Engineer: Which surface does this minibinder cover on its target, phospholipase A2 from Branchiostoma?

Target sequence: MVQLLPLFCLTTIALCGHVDAMPKAVTQLGVMITKVTGRPPWKYWNYGCWCGKGGQGPAVDDTDSCCRTHDFCYEDLGKPPCKWTFKQYVTSYKYTIDGKTVTCGDQKGTCKRTLCECDKALVNCFTRSPYVEKHDHMDQTICKKGNSTEVMDADLPWSFQ

Starting binder: MKKMMTGEEFEEVLEKFGEKLDKGNAEEAFEELKKVLLEYALPENKEKLEKILEFFKENMLFLSAMAIRPILKKLYQVVNAGKEKNQ

Predicted complex (target, then binder):
Amino acid sequence: MVQLLPLFCLTTIALCGHVDAMPKAVTQLGVMITKVTGRPPWKYWNYGCWCGKGGQGPAVDDTDSCCRTHDFCYEDLGKPPCKWTFKQYVTSYKYTIDGKTVTCGDQKGTCKRTLCECDKALVNCFTRSPYVEKHDHMDQTICKKGNSTEVMDADLPWSFQ
Amino acid sequence: MKKMMTGEEFEEVLEKFGEKLDKGNAEEAFEELKKVLLEYALPENKEKLEKILEFFKENMLFLSAMAIRPILKKLYQVVNAGKEKNQ
Repeated sequence: MVQLLPLFCLTTIALCGHVDAMPKAVTQLGVMITKVTGRPPWKYWNYGCWCGKGGQGPAVDDTDSCCRTHDFCYEDLGKPPCKWTFKQYVTSYKYTIDGKTVTCGDQKGTCKRTLCECDKALVNCFTRSPYVEKHDHMDQTICKKGNSTEVMDADLPWSFQ
Repeated sequence: MKKMMTGEEFEEVLEKFGEKLDKGNAEEAFEELKKVLLEYALPENKEKLEKILEFFKENMLFLSAMAIRPILKKLYQVVNAGKEKNQ
């Protein structure tokens, strides 16, 4: 009877024996993107000049501008008082989603609250911004043609190239 | 032993990684992260894990939050790929 699963475990698989899973901090933005935009998160992993790898030059559309703003929001977590250079990627926060409405639950003024507000603002920005298919996996050479003085913080390539 | 890395164990490893990065010890941080994850991974997955870690190391400062969390998710999946829970 190899095919027979315990009926109790079928109804409670998430509770029954699955030691869970991914840390919430690693999945929370992806869940938020999926539920709020209706798109799989990977549609935003390599879009425009600012969604995913890279980060210089002007944004190519409103969706790309959402990602630029989000990157700056995360950069601000690296400044006092939080001083998070990596912790933003591994810190879970409290949130709920009702329909497409995201509510952050951590106390205002805390770093967790600020992190949640960065992610909430991103997905709300996505919902009011058109998704332009030609900007998905676009040629990023045009991103490097921005004003050189305006992209000095994006010139962190000098530490990797 | 074919021990699953729990989400809590993975989070602890990432917290230590982040602490070393915050102190400017990036080379040491990546070496220790690699060492710990390779101890969990099955032999057939170690090459894939090293490739993902090398990509992450070489590109981390160019990645947005849109890309970093998926890479962390992939590391966890590869570390635990093919493991049985019979132990």

Analyst: It covers a patch of helices and loops rich in aromatic side chains. The binder's fourth helix lies against target Val26, Leu29, Trp45, Tyr74 and Tyr89, its first helix reaches target Pro23, Thr85, Phe86 and Val90, and a short stretch before helix 4 follows the target's loop from Gly52 to Gly54. All structures and effects on binding here are computed from a model of the complex, not measured.

Engineer: Each candidate is compared with the working design, the best so far. What does D22F in helix 1 do?

Analyst: It is predicted to be strongly deleterious. Binder Asp22 hydrogen-bonds to target Thr85, and with phenylalanine the binder can no longer be placed reliably. The ring cannot accept that bond, which suggests the site needs a small polar group.

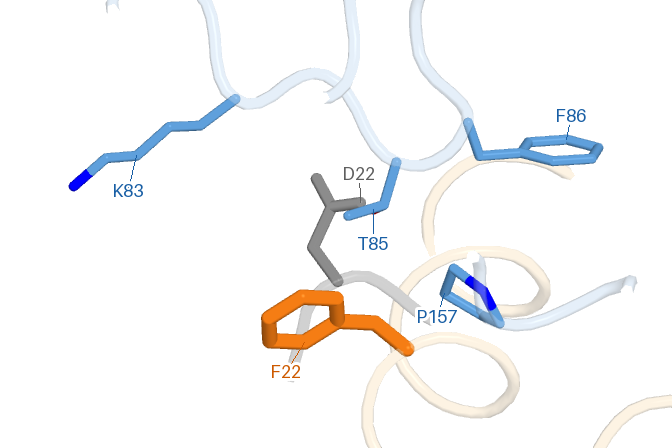
D22F near target Lys83, Thr85 and Phe86, with the old side chain gray, the new one orange and target residues blue. Dashes in these pictures mark polar contacts in a single prediction; the discussion ignores those that don't recur across predictions.

Engineer: And L72N, in helix 4?

Analyst: The prediction is strongly deleterious. Binder Leu72 rests against target Val26 and Phe86, whereas the asparagine candidate has no trustworthy docking position. Burying an amide between nonpolar side chains probably costs hydration with little in return.

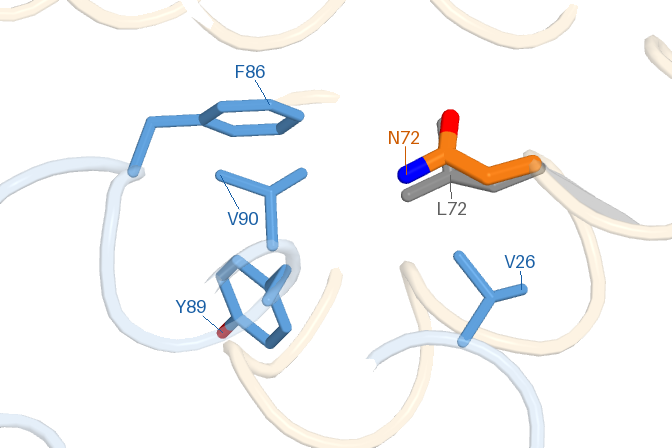
L72N, overlaid on the earlier design's pose, near target Val26, Phe86, Tyr89 and Val90.

Engineer: What about I68L, in the same helix?

Analyst: That is predicted to be deleterious. Binder Ile68 leans on target Tyr89, and with leucine the binder's placement becomes uncertain. The two are equally large and similarly greasy, so the position of the branch may matter here.

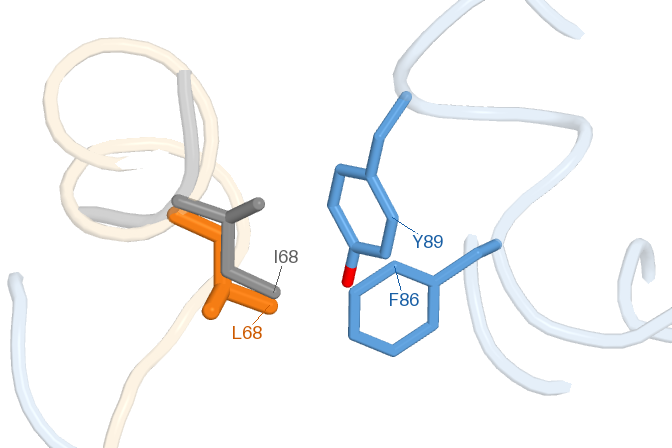
I68L beside target Phe86 and Tyr89.

Engineer: How does K73Q fare, further along helix 4?

Analyst: It is predicted to be beneficial and enters the working design. Binder Lys73 touches target Met22, while glutamine reaches both Met22 and Val26. An uncharged side chain plausibly sits more easily beside these nonpolar residues. Elsewhere, binder Ile71 gains target Pro157, and binder Met60 leaves target Phe86.

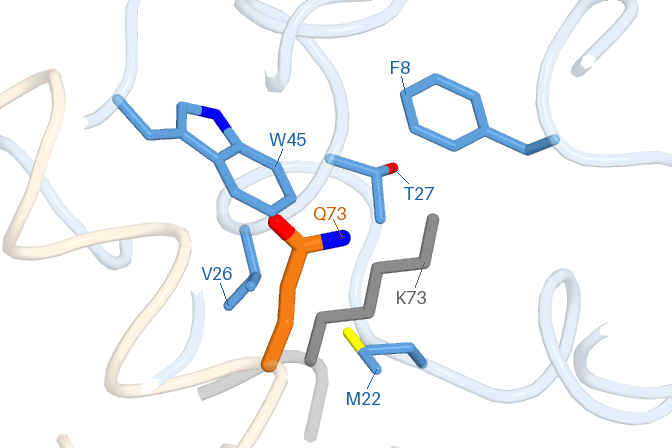
K73Q near target Met22, Val26, Thr27 and Trp45.

Engineer: What happens with Q87K, at the binder's C-terminus?

Analyst: The predicted effect is neutral, so glutamine stays. Binder Gln87 only grazes target Gly17 and His18, and lysine finds no lasting partner. This end seems to contribute little either way.

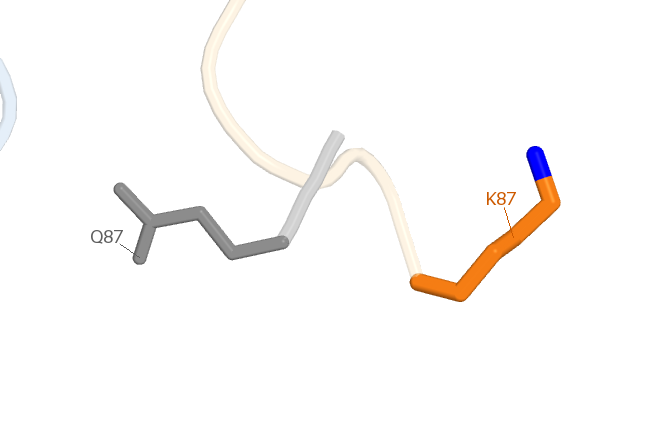
Q87K, with the old binder overlaid on the new pose and no target residue near enough to show.

Engineer: And R69M, in helix 4?

Analyst: It is predicted to be neutral and is not kept. Binder Arg69 hydrogen-bonds to target Tyr74 and the backbone of Ala25 and Gln88, and lies against Val26, Leu29, Tyr74 and Tyr89. Methionine retains only Tyr89, while binder Gln77 picks up target Met22. Perhaps arginine's bonds only just repay the cost of burying its charge.

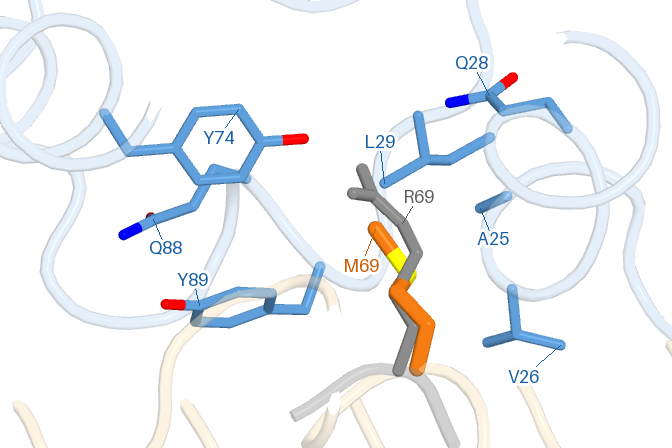
R69M among target Ala25, Val26, Leu29, Tyr74, Gln88 and Tyr89.

Engineer: What does P70F do next door?

Analyst: The model predicts a deleterious effect. Binder Pro70 touches target Trp45 and Pro157, but phenylalanine keeps only Trp45. The binder shifts, and its Ile71 also loses target Pro157. The larger ring probably does not fit the space proline occupies.

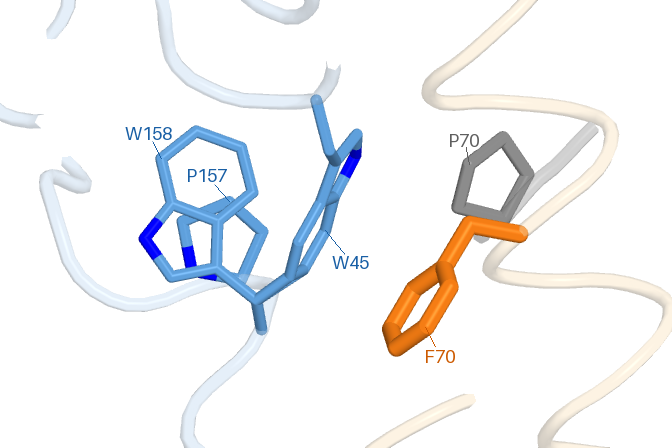
P70F near target Trp45, Pro157 and Trp158.

Engineer: How about G7Y, in helix 1?

Analyst: That swap is predicted to be strongly deleterious. Binder Gly7 makes a backbone hydrogen bond with the backbone of target Ala21. Tyrosine gives it up and meets target Pro23 instead. Lacking a side chain, glycine likely allows a close approach that a ring obstructs.

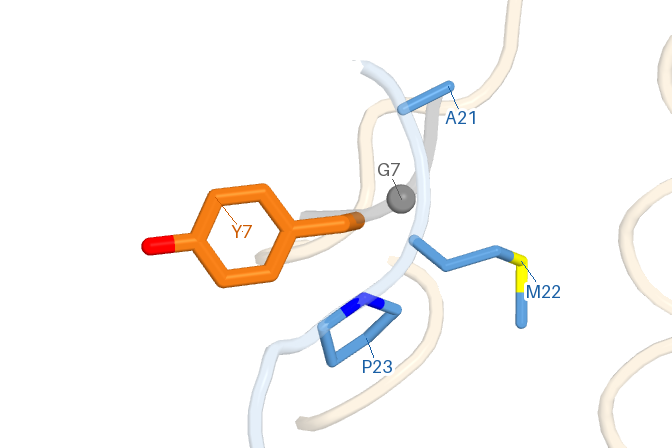
G7Y beside target Ala21, Met22 and Pro23.

Engineer: And F55Y, in helix 3?

Analyst: It comes out beneficial in the prediction, and Tyr55 is carried forward. Both rings contact Val151, Leu156 and Trp158 in the target's tail, so the local contacts do not explain the gain. Further away, binder Ser64 trades a hydrogen bond to the target's Gly52 backbone for bonds to Gly54 and Asp71, and binder Met66 gains target Cys67.

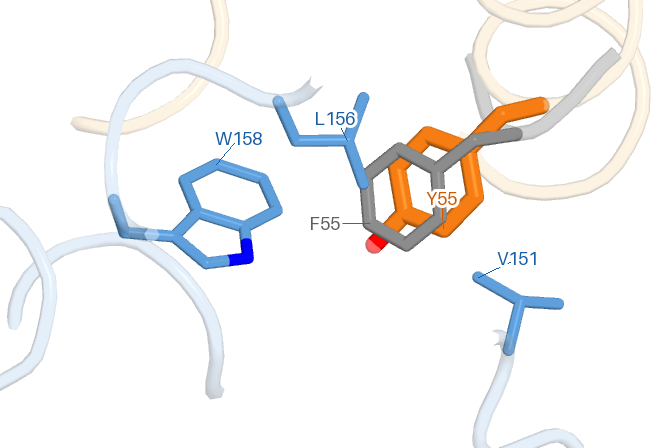
F55Y near target Val151, Leu156 and Trp158.

Engineer: What does I71V do in helix 4?

Analyst: It is predicted to be deleterious. Binder Ile71 reaches target Pro157 and Trp158, while valine, one carbon smaller, holds neither steadily. Binder Ser64 also trades its bonds to target Gly54 and Asp71 back for the Gly52 backbone, and binder Met66 loses target Leu122, so reduced reach may be only part of the cause.

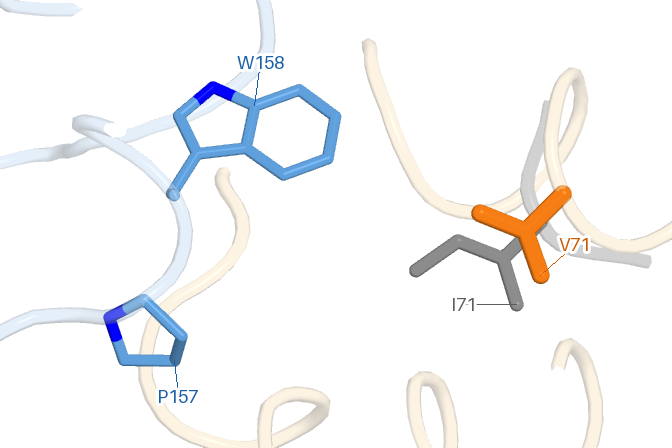
I71V beside target Pro157 and Trp158.

Engineer: What about F17I in helix 1 together with S64K in the loop before helix 4?

Analyst: The pair is predicted to be strongly deleterious. Binder Phe17 rests on target Phe86, a contact isoleucine does not sustain. Binder Ser64 hydrogen-bonds to target Asp71 and the backbone of Trp50 and Gly54; lysine instead bonds backbone to backbone with Gly52 and merely lies against Asp71.

The binder shifts, and its Leu14 and Leu72 also leave target Phe86, despite some new contacts elsewhere. Thinner cover on that ring and altered loop bonding are both plausible causes, and the swaps cannot be separated.

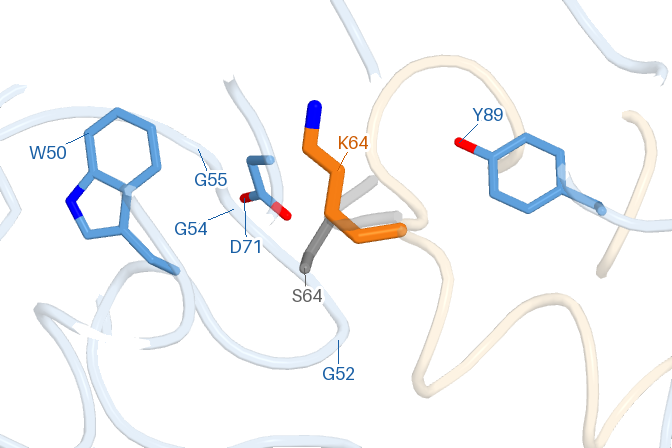
S64K near target Trp50, Gly52, Gly54 and Asp71.

Engineer: How does K51H fare in helix 3?

Analyst: The predicted outcome is deleterious. Binder Lys51 just brushes target Asp155, and histidine has no stable contact. Binder Leu14 loses target Phe86, and binder Ser64 exchanges its bonds to target Gly54 and Asp71 for one to Gly52. A weaker charge attraction might contribute, but so faint a contact explains little.

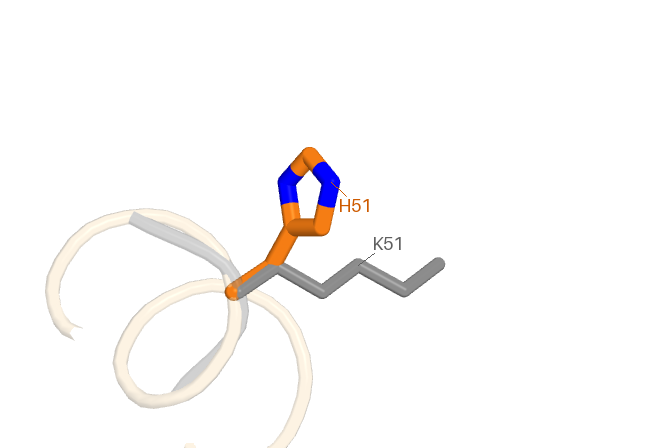
K51H, with the old binder superimposed on the new pose and no target residue close enough to draw.

Engineer: And R69Y with Y76F, both in helix 4?

Analyst: Together they are predicted to be beneficial, and both join the working design. Binder Tyr69 keeps arginine's hydrogen bonds to target Tyr74 and the Gln88 backbone, drops the one to Ala25, and nestles among Val26, Leu29, Tyr74 and Tyr89. Binder Phe76 covers target Ala21 and Met22, as tyrosine does.

A neutral ring with a hydroxyl may suit position 69 by both filling the site and bonding within it, where methionine does less of either. Still, neither swap can take the credit alone. Elsewhere, binder Met66 gains target Ile33, binder Phe62 bonds to the target's Gly54 backbone, and binder Ser64 gives up target Trp50, Gly54 and Asp71 for a bond to Gly52.

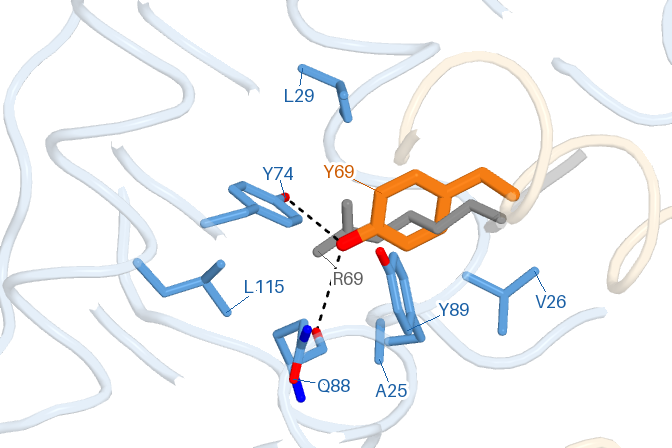
R69Y among target Val26, Leu29, Tyr74, Gln88 and Tyr89.

Engineer: What if Y55F restores the phenylalanine in helix 3?

Analyst: The reversal is predicted to be neutral, and tyrosine stays. In this background neither ring has a persistent contact with the target. The earlier benefit therefore seems to depend on context, perhaps on where the target's tail settles.

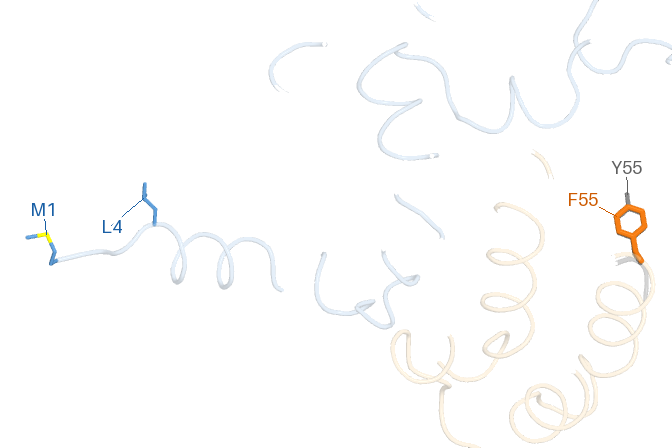
Y55F with target Met1 and Leu4.

Engineer: And F62K, at the end of that helix?

Analyst: Neutral is the prediction, so it is not adopted. Binder Phe62 forms a backbone hydrogen bond with target Gly54, whereas lysine only skims that residue. Binder Met60 regains target Phe86. Neither the ring nor that bond appears essential.

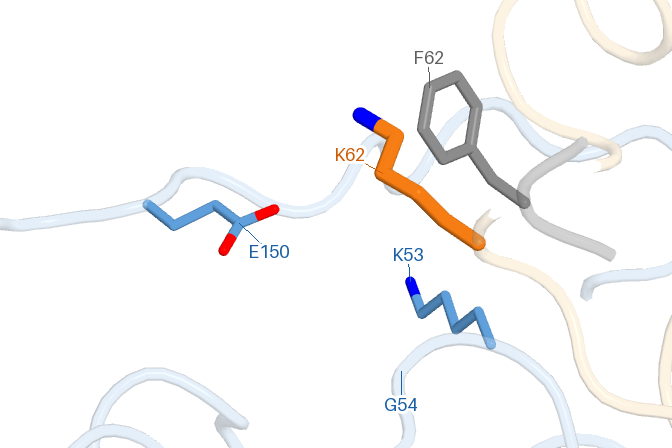
F62K near target Lys53, Gly54 and Glu150.

Engineer: What about F10V in helix 1 combined with I68F in helix 4?

Analyst: This candidate is predicted to be strongly deleterious. Binder Val10 still touches target Pro23 and binder Phe68 still touches target Tyr89, like the residues they replace. Binder Phe62 loses its bond to target Gly54, while new contacts form with target Thr85, Pro157 and Trp158. These changes do not explain the drop. The I68L result suggests position 68 is sensitive to shape, but shrinking Phe10 could matter too.

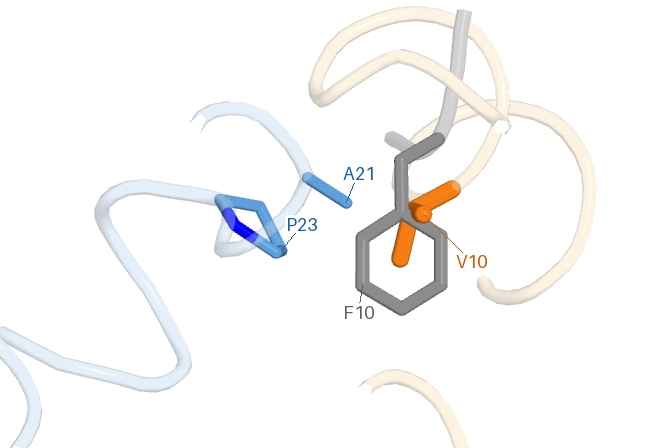
F10V beside target Ala21 and Pro23.

Engineer: How does F62I compare?

Analyst: It is predicted to be neutral, leaving Phe62 in place. The backbone bond to target Gly54 gives way to glancing contacts with target Gly52, Lys53, Gly54 and Asn147. With lysine tolerated as well, this position appears to ask little of its side chain.

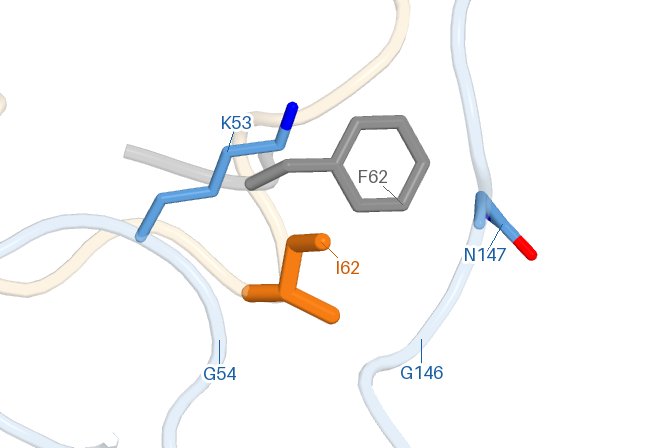
F62I near target Lys53, Gly54, Gly146 and Asn147.

Engineer: And A67G, in helix 4?

Analyst: The model predicts a neutral effect, so alanine remains. Binder Ala67 sits against target Gly52, while glycine forms a backbone hydrogen bond with it, and binder Leu72 gains target Tyr89. The new contacts may offset the lost methyl group and glycine's weaker helix preference.

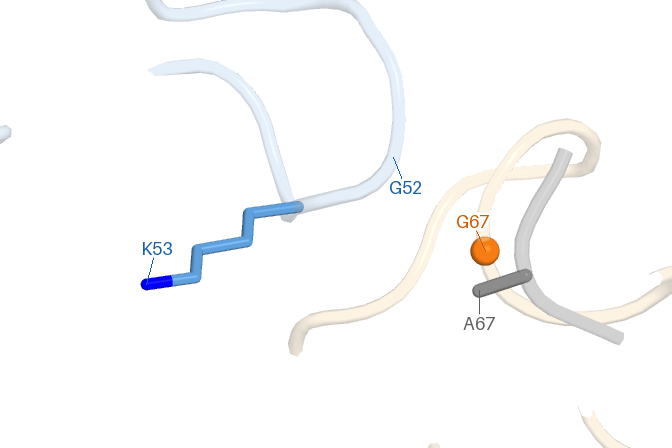
A67G beside target Gly52 and Lys53.

Engineer: Which design comes out best overall?

Analyst: The one carrying F55Y, R69Y, K73Q and Y76F. Its predicted binding is far better than the starting binder's, and its interface is modelled with confidence.

Final binder: MKKMMTGEEFEEVLEKFGEKLDKGNAEEAFEELKKVLLEYALPENKEKLEKILEYFKENMLFLSAMAIYPILQKLFQVVNAGKEKNQ

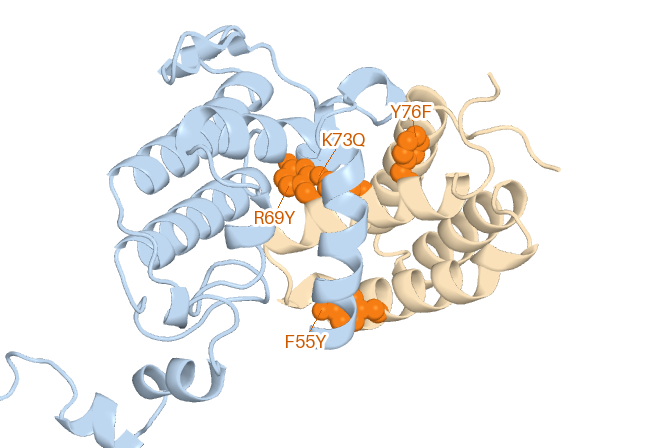
The whole final complex, with the target pale blue, the binder pale orange and side chains that differ from the start as orange spheres.

Engineer: So what does this target want from a binder?

Analyst: The predictions favor a closely fitted, largely nonpolar helix 4, with isoleucine at 68 against target Tyr89, compact proline at 70 against target Trp45, and leucine at 72 against target Val26 and Phe86. They favor uncharged glutamine at 73, which in the final model also bonds to the target's Val26 backbone. Tyrosine at 69 and phenylalanine at 76 are favored as a pair.

Around that core, they favor keeping binder Gly7 for close backbone approach and Asp22 for its bond to target Thr85. Binder Phe10, Phe17 and Ser64 also look worth keeping, though each is changed only within a pair. Binder Lys51 and Ile71 are preferred to histidine and valine, for less certain reasons. Positions 62 and 87 look tolerant, and 67 accepts alanine or glycine.

The changes to avoid, on these predictions, are bulky rings at 7, 22 or 70, a polar amide at 72, and a different branching pattern at 68.